# Antibody contacts on a bacterial NIPSNAP family protein

A lysine sits on a strand of this NIPSNAP family protein from an Actinomycetes bacterium, its long, positively charged side chain neighbouring both acidic and basic residues. The binder was an antibody Fv. Nothing was measured experimentally: all structures and binding effects here are computational predictions.

Target sequence: MKTTQLRRYEIQPGAMDAFVEWFSGPLVTARTAHGFHPESAFVDSRENLFFWVVSHEGAEDEFLAAEKIYEESAERALAFESYPGTITAKQASIVRPIPV

Starting heavy and light chains: VH: EVQLQQSGPELVQPGASVKISCKTSGYTYILYIIHWVKQSHGKSLEWIGGIDPEDGHISYKQSFKDKATLTVDKSSSTAYMELNSLTSEDSAVYYCATNSGAYWGQGTLVTVSA VL: DILLTQSPAILSVSPGERVSFSCRASQSIEEYLHWFQQRINGSPRLLIEYATRLASGIPSRFSGSGSGTDFTLTINSVESEDIADYYCQQIYAGPLTFGSGTKLEIK

Here is the predicted structure of the unmutated complex.
Amino acid sequence: MKTTQLRRYEIQPGAMDAFVEWFSGPLVTARTAHGFHPESAFVDSRENLFFWVVSHEGAEDEFLAAEKIYEESAERALAFESYPGTITAKQASIVRPIPV
Amino acid sequence: EVQLQQSGPELVQPGASVKISCKTSGYTYILYIIHWVKQSHGKSLEWIGGIDPEDGHISYKQSFKDKATLTVDKSSSTAYMELNSLTSEDSAVYYCATNSGAYWGQGTLVTVSA
Amino acid sequence: DILLTQSPAILSVSPGERVSFSCRASQSIEEYLHWFQQRINGSPRLLIEYATRLASGIPSRFSGSGSGTDFTLTINSVESEDIADYYCQQIYAGPLTFGSGTKLEIK
Repeated sequence: MKTTQLRRYEIQPGAMDAFVEWFSGPLVTARTAHGFHPESAFVDSRENLFFWVVSHEGAEDEFLAAEKIYEESAERALAFESYPGTITAKQASIVRPIPV
Repeated sequence: EVQLQQSGPELVQPGASVKISCKTSGYTYILYIIHWVKQSHGKSLEWIGGIDPEDGHISYKQSFKDKATLTVDKSSSTAYMELNSLTSEDSAVYYCATNSGAYWGQGTLVTVSA
Repeated sequence: DILLTQSPAILSVSPGERVSFSCRASQSIEEYLHWFQQRINGSPRLLIEYATRLASGIPSRFSGSGSGTDFTLTINSVESEDIADYYCQQIYAGPLTFGSGTKLEIK
């Protein structure tokens, strides 16, 4: 059983390339060290939106516990040293994937 | 549904400090940047700053950088704004808001008696 | 800081009339503009996001247009419940800024 989260970020205009570079390297490295699996990621260049889907083994309460450990981790702290600070809004939801 | 519940009205003397709370609640995990906004009586809305509770990033309007302090307590899902060295110019309604204004608190009236 | 100039300060119209609110930015903000309604004693309410997108739960008589520096909020048939102050906000660059507002009165 795994839990899946959809994330939607609004990115400051002009900053998407720097954000994507940071996301794809440091952020993904830190997330995967803690058992989080990026499933997909998308850029909407016209609207400066970034979407990504992340999963972790276990039920929702296990996802949240792992996320709390990750948030307090040295791996996350290291990743965020180079964070460009370009997210202006965030939304996240627990979602149920469907076969397609 | 997401709700922002702010602390109640404050009547304070000049020179004092006040700390306003904004508790978020909702049905799903919605990660919010919490923005704070000032509205003086009969005047427009003025952005104070914003805080990202996930990464701790804070931004301030320059004019509020020495006036306001934004913090968050992740465990209680509560954001705080502290206003220091209050003057009558600080008398206003203060709002918290999320997702670029999709959700707003009910406002907290701060009255600084001269 | 990006200045948003709203005009006029007061609009006074009869029920059923079409009304338009103007917001002008001091520099291009592309489509990164929101419109808010604030009724007396109420919190701001999001009407239009990203210049043209009607927010959830907002009646279709509201619409937004414009990009770059010139933006318009339109109510195509004003109702008595529309008595409020209306604000534009830019989210293009920090610090986030609001316009000075336009008051809508019904005669």

Numbering runs sequentially along each chain. Binder residues are marked heavy or light, and unmarked residues belong to the target. Each candidate was built on the template, the best design up to that point.

## The edges of the site

The first candidate was heavy I30T + heavy H57Y + light Y92W, in a starting design whose placement was too uncertain to assign contacts. Predicted affinity rose, making this the template. Heavy T30 lay against Q91, heavy Y57 against Y83 and G85, and light W92 against P13. Broad rings suit such loop surfaces and may have helped seat the antibody.

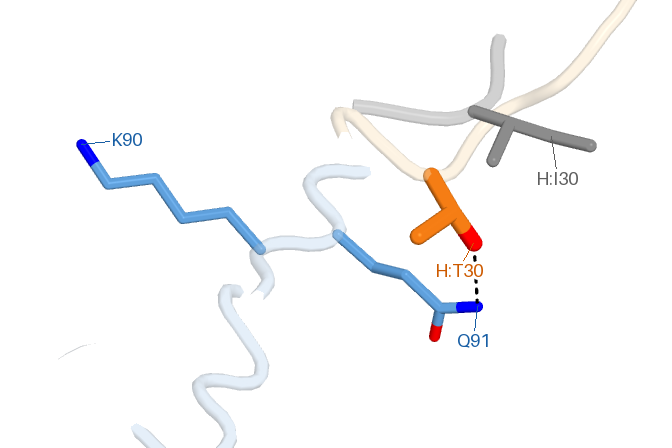
Heavy I30T near K90 and Q91, with the old binder overlaid on the new pose, the old side chain gray, the new one orange and target residues blue. Each close-up shows one of several predicted models, with close polar atoms joined by dashes; some don't hold up in repeat predictions, and the text doesn't count them.

Next came heavy D55N + heavy S100R + light G94P. Heavy D55 had touched F80 and paired with K90, light G94 had grazed Q12, and heavy S100 had no lasting contact. Computed binding went up, and all three were kept. Heavy R100 formed a salt bridge with E10 and touched A89, while light P94 rested on Q12. These gains plausibly outweighed the K90 salt bridge that heavy N55 gave up.

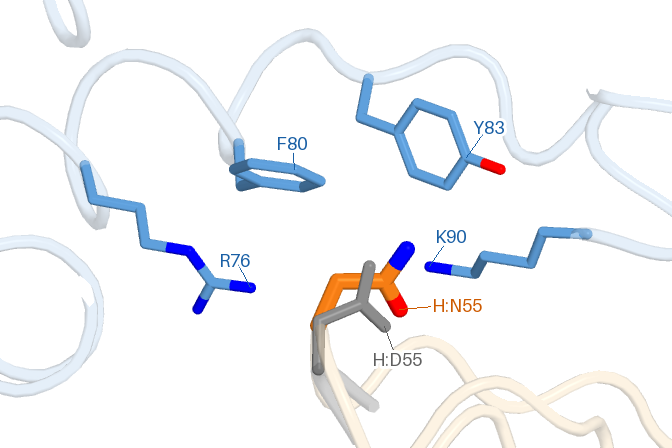
Heavy D55N beside R76, F80, Y83 and K90.

Heavy L31K + heavy D52E + light Y50E altered a contact with A92, a salt bridge to K90 and a hydrogen bond to E10, respectively. The candidate came out far behind in the prediction, with no reliable placement. A lysine near K90 and a glutamate near E10 may each have met repulsion.

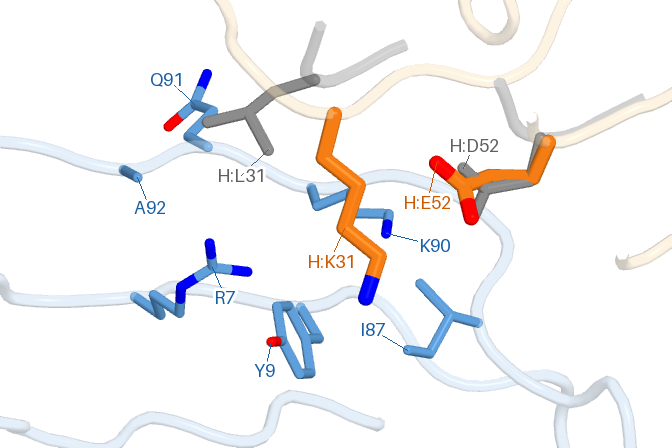
Heavy L31K + heavy D52E, overlaid on the earlier pose near R7, K90 and A92.

Heavy N55D + light W92Y + light P94G restored starting residues where the template touched F80, P13 and Q12. Predicted affinity decreased. Heavy D55 regained its K90 salt bridge and light Y92 still met P13, but light G94 only brushed Q12. The extra charge pair apparently could not make up for smaller light-chain side chains.

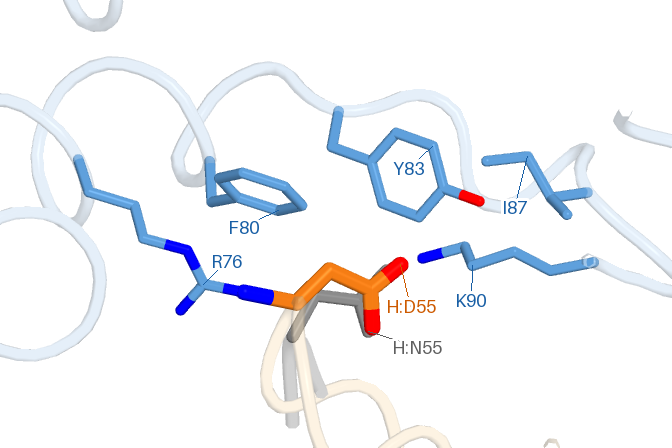
Heavy N55D with R76, F80 and K90.

## The strand around K90 and its neighbours

In heavy L31V + heavy H35N + light E31S, only heavy L31 had been in steady contact, with A92. Computed binding went up sharply, giving a new template. Heavy V31 lay along K90, Q91 and A92, heavy Y29 reached E60 and I94, and heavy I33 reached A89. The shorter valine may have let the loop settle against the strand, although the other two changes could have acted indirectly.

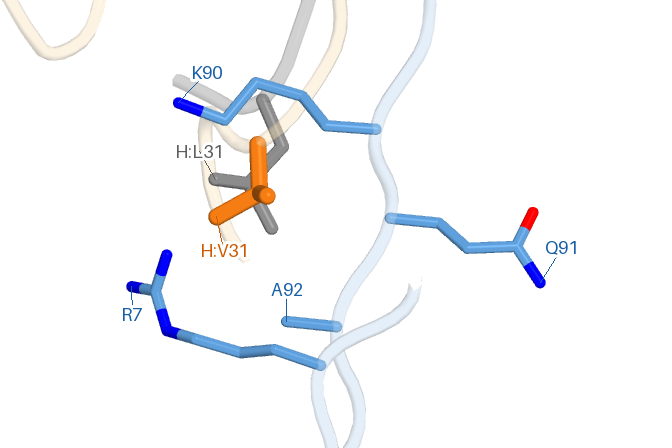
Heavy L31V along K90, Q91 and A92.

Heavy I33V + light Y32R + light Y50R followed. Heavy I33 had leaned on A89 and K90, light Y32 on P13 and N48, and light Y50 had hydrogen-bonded to E10. Predicted affinity fell steeply, and the binding position became uncertain. Flexible arginines were perhaps poor substitutes for flat tyrosine rings, even near an acid.

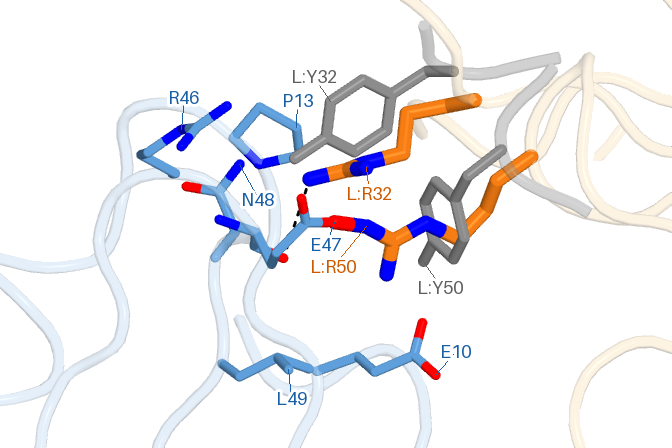
Light Y32R + light Y50R near E10, P13 and N48.

Heavy Y29R + heavy D52W + heavy N55A replaced residues touching E60, L64 and I94 (heavy Y29), K90 (heavy D52) and F80 (heavy N55). The set was expected to hurt badly. No dependable complex emerged, possibly because tryptophan put bulk where an acid had paired with K90.

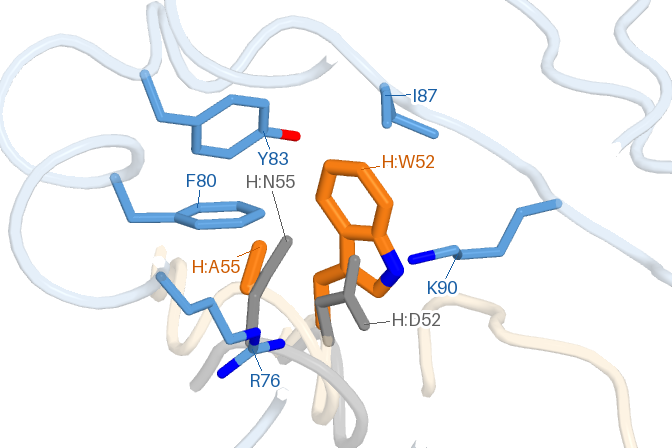
Heavy D52W + heavy N55A, overlaid on the earlier pose near F80 and K90.

The next candidate was heavy E54R + heavy N99I + light Y50R. Heavy E54 had bridged R7 and K90, heavy N99 had touched A89 and bonded to the K90 backbone, and light Y50 had met E10. Computed binding dropped a long way, leaving the pose unresolved. Arginine between R7 and K90 would probably turn attraction into repulsion.

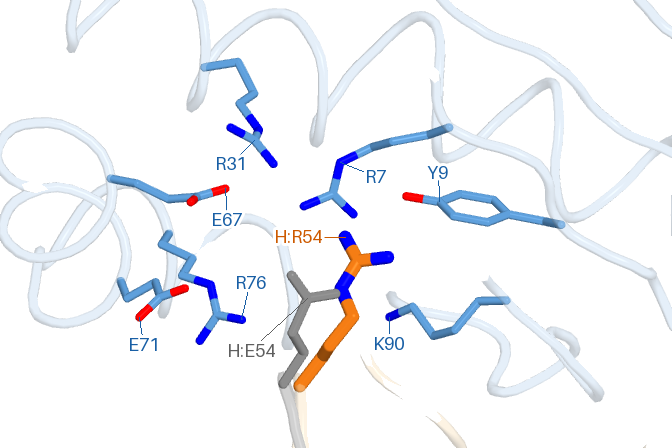
Heavy E54R, overlaid on the earlier pose among R7, E71, R76 and K90.

Heavy I34M + heavy N99G + light T52S changed two residues without steady contacts, along with the asparagine at A89 and K90. It came out ahead in the prediction and became the template. None of the new residues held the target, but heavy Y29 moved from E60, L64 and I94 to Q91 and S93, and heavy T30 hydrogen-bonded to Q91. The benefit may have come from this rearrangement.

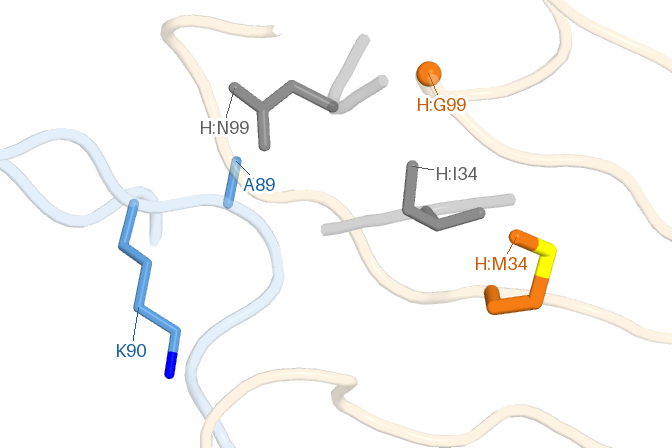
Heavy N99G + heavy I34M with A89 and K90.

## E10 and the Q12–P13 loop

Heavy R100Y + light I91G + light W92H involved the E10 salt bridge, a faint contact with Q12, and the tryptophan at Q12 and P13. Predicted affinity fell. Light G91 and light H92 both made backbone hydrogen bonds to Q12, but heavy Y100 found no stable partner. Losing the charge pair was a likely cost.

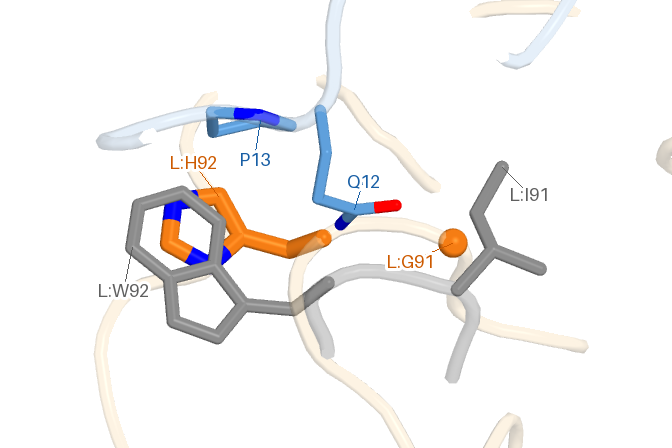
Light W92H + light I91G beside Q12 and P13.

With heavy Y29V + heavy D52Y + heavy R100W, the residues replaced had held Q91 and S93, K90, and E10. Predicted affinity decreased greatly. The antibody adopted a different pose, with heavy Y52 on S73, A74 and A77 and heavy W100 on E72. Removing salt bridges to both K90 and E10 may have unmoored it.

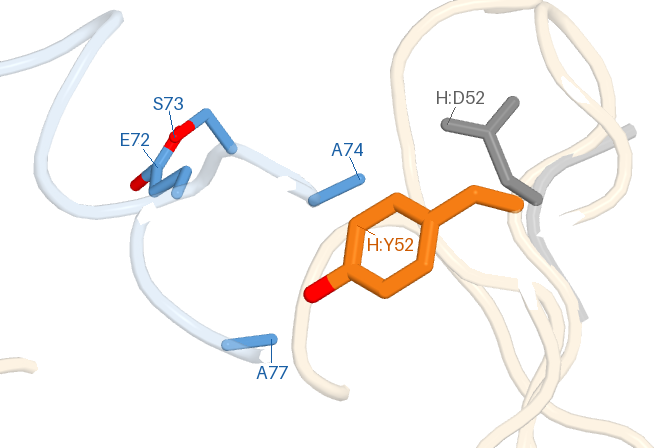
Heavy D52Y near S73, A74 and A77, with the old binder overlaid on the new pose.

Heavy E54Y + light Y50R + light I91F exchanged the acid between R7 and K90, plus residues just skimming E10 and Q12. This finished well behind the template in the prediction. Light R50 paired with E47, and heavy Y54 lay against E71 and K90, but a neutral ring could not replace the glutamate's salt bridges, which probably mattered more.

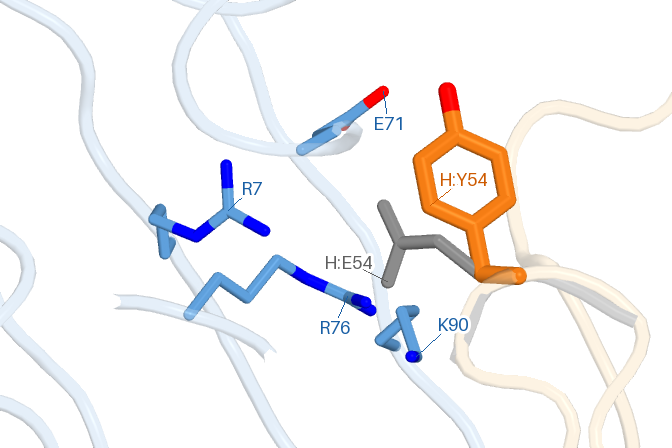
Heavy E54Y among R7, E71, R76 and K90.

Heavy R100Y + light Y32I + light W92Q revisited the E10 partner and the rings on P13. Computed binding went down heavily. Heavy Y100 now hydrogen-bonded to E10 and T88, but light I32 lacked the bond to N48 and light Q92 left P13. Weaker coverage of that loop may have compounded the missing salt bridge.

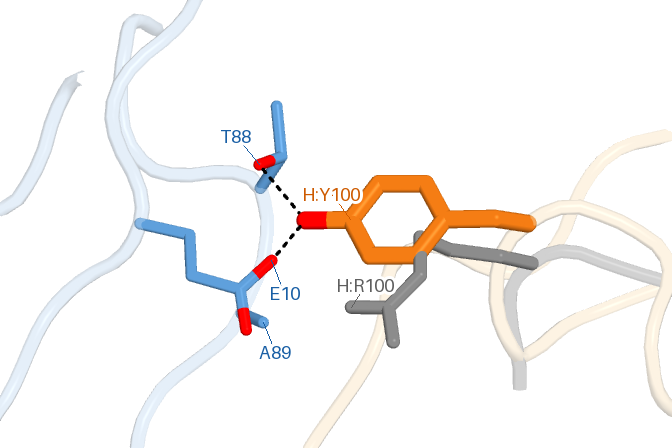
Heavy R100Y with E10, T88 and A89.

## The basic patch and the Y83–G85 loop

In heavy T30S + heavy E54D + heavy Y57P, the old residues had contacted Q91, R7 and K90, and Y83 through G85, respectively. Predicted affinity fell markedly. Heavy S30 kept Q91, but heavy D54 paired only with K90, heavy D52 lost its salt bridge, and heavy P57 left the loop. Aspartate seemed too short to reach R7.

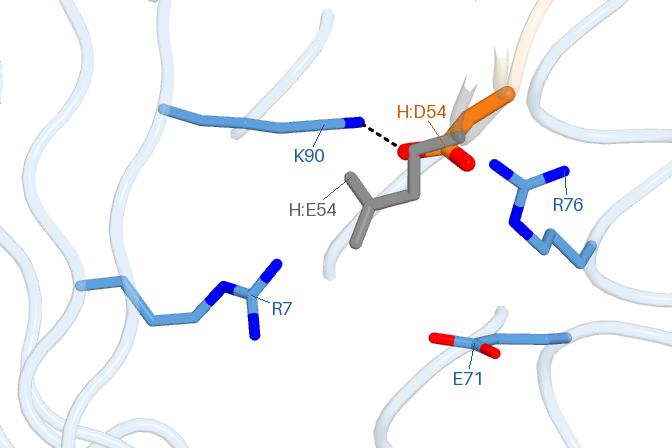
Heavy E54D near R7, E71, R76 and K90.

Heavy I33G + heavy D52W + light I91V altered residues resting on T88, pairing with K90 and grazing Q12. The prediction put it far behind, without a trustworthy pose. Losing the acid again, while stripping the side chain beside T88, plausibly disrupted the centre of the interface.

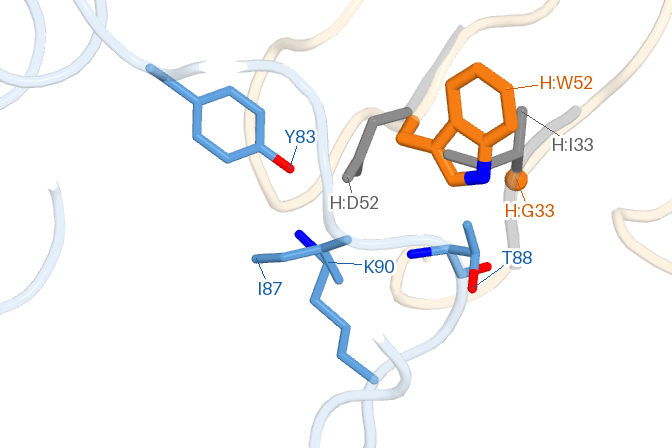
Heavy D52W + heavy I33G, overlaid on the earlier pose near T88 and K90.

Heavy Y29H + heavy Y57R + light P94V changed the contacts with Q91 and S93, Y83 through G85, and Q12. These changes were expected to hurt. Heavy H29 lost S93, heavy R57 bonded to the Y83 backbone but missed P84, and light V94 scarcely reached Q12. Several small losses of fit probably added up.

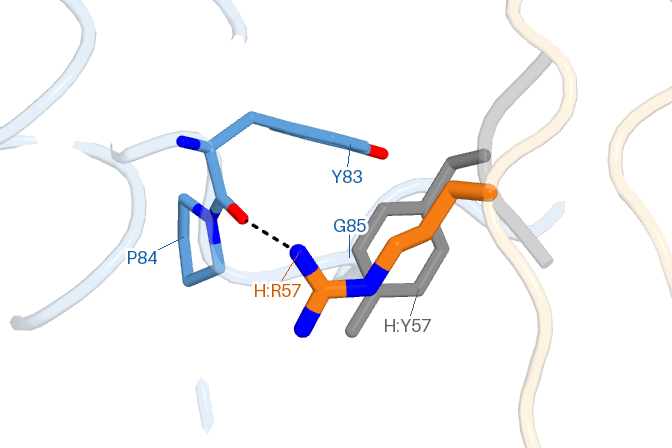
Heavy Y57R against Y83, P84 and G85.

Heavy E54K + heavy N55F + light W92M replaced the partners of R7 and K90, of F80, and of Q12 and P13. Computed binding went down substantially. Heavy K54 paired with E71, heavy F55 spread over R76, F80, I87 and K90, and light M92 kept its contacts. These gains apparently did not offset reversing the charge beside R7 and K90.

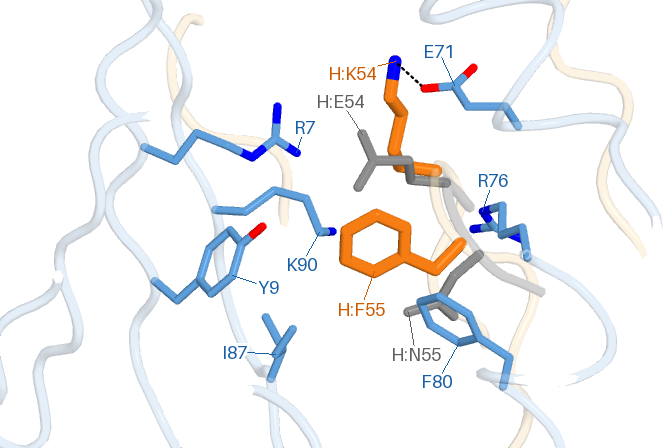
Heavy N55F + heavy E54K among R7, E71, F80 and K90.

## What the target wants

The best design was the template completed by heavy I34M + heavy N99G + light T52S. It was far ahead of the start in the prediction, with a confidently modelled interface.

Final heavy and light chains: VH: EVQLQQSGPELVQPGASVKISCKTSGYTYTVYIMNWVKQSHGKSLEWIGGIDPENGYISYKQSFKDKATLTVDKSSSTAYMELNSLTSEDSAVYYCATGRGAYWGQGTLVTVSA VL: DILLTQSPAILSVSPGERVSFSCRASQSIESYLHWFQQRINGSPRLLIEYASRLASGIPSRFSGSGSGTDFTLTINSVESEDIADYYCQQIWAPPLTFGSGTKLEIK

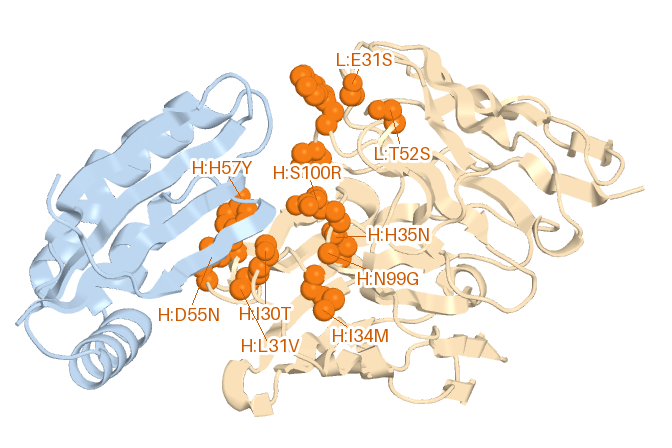
The final complex, with the target pale blue, the binder pale orange and side chains that differ from the start as orange spheres.

Changes always came in groups, so single-position preferences remain inferences. The predictions favor complementary charges: aspartate at heavy 52 for K90, glutamate at heavy 54 to span R7 and K90 despite nearby E71, and arginine at heavy 100 for E10. Along the strand, they favor compact valine at heavy 31, isoleucine at heavy 33 on T88, and hydrogen bonds from heavy Y29 and heavy T30 to S93 and Q91. Rings suit the loops, with heavy Y57 over Y83 through G85, light Y32 and light W92 on P13, and light P94 on Q12, while neutral heavy N55 suffices at F80.

The predictions argue against bulk at heavy 52, a shorter, neutral or positive residue at heavy 54, aromatics at heavy 100, and charged replacements for light Y50. New salt bridges elsewhere did not rescue candidates that gave up the pairing with R7 and K90.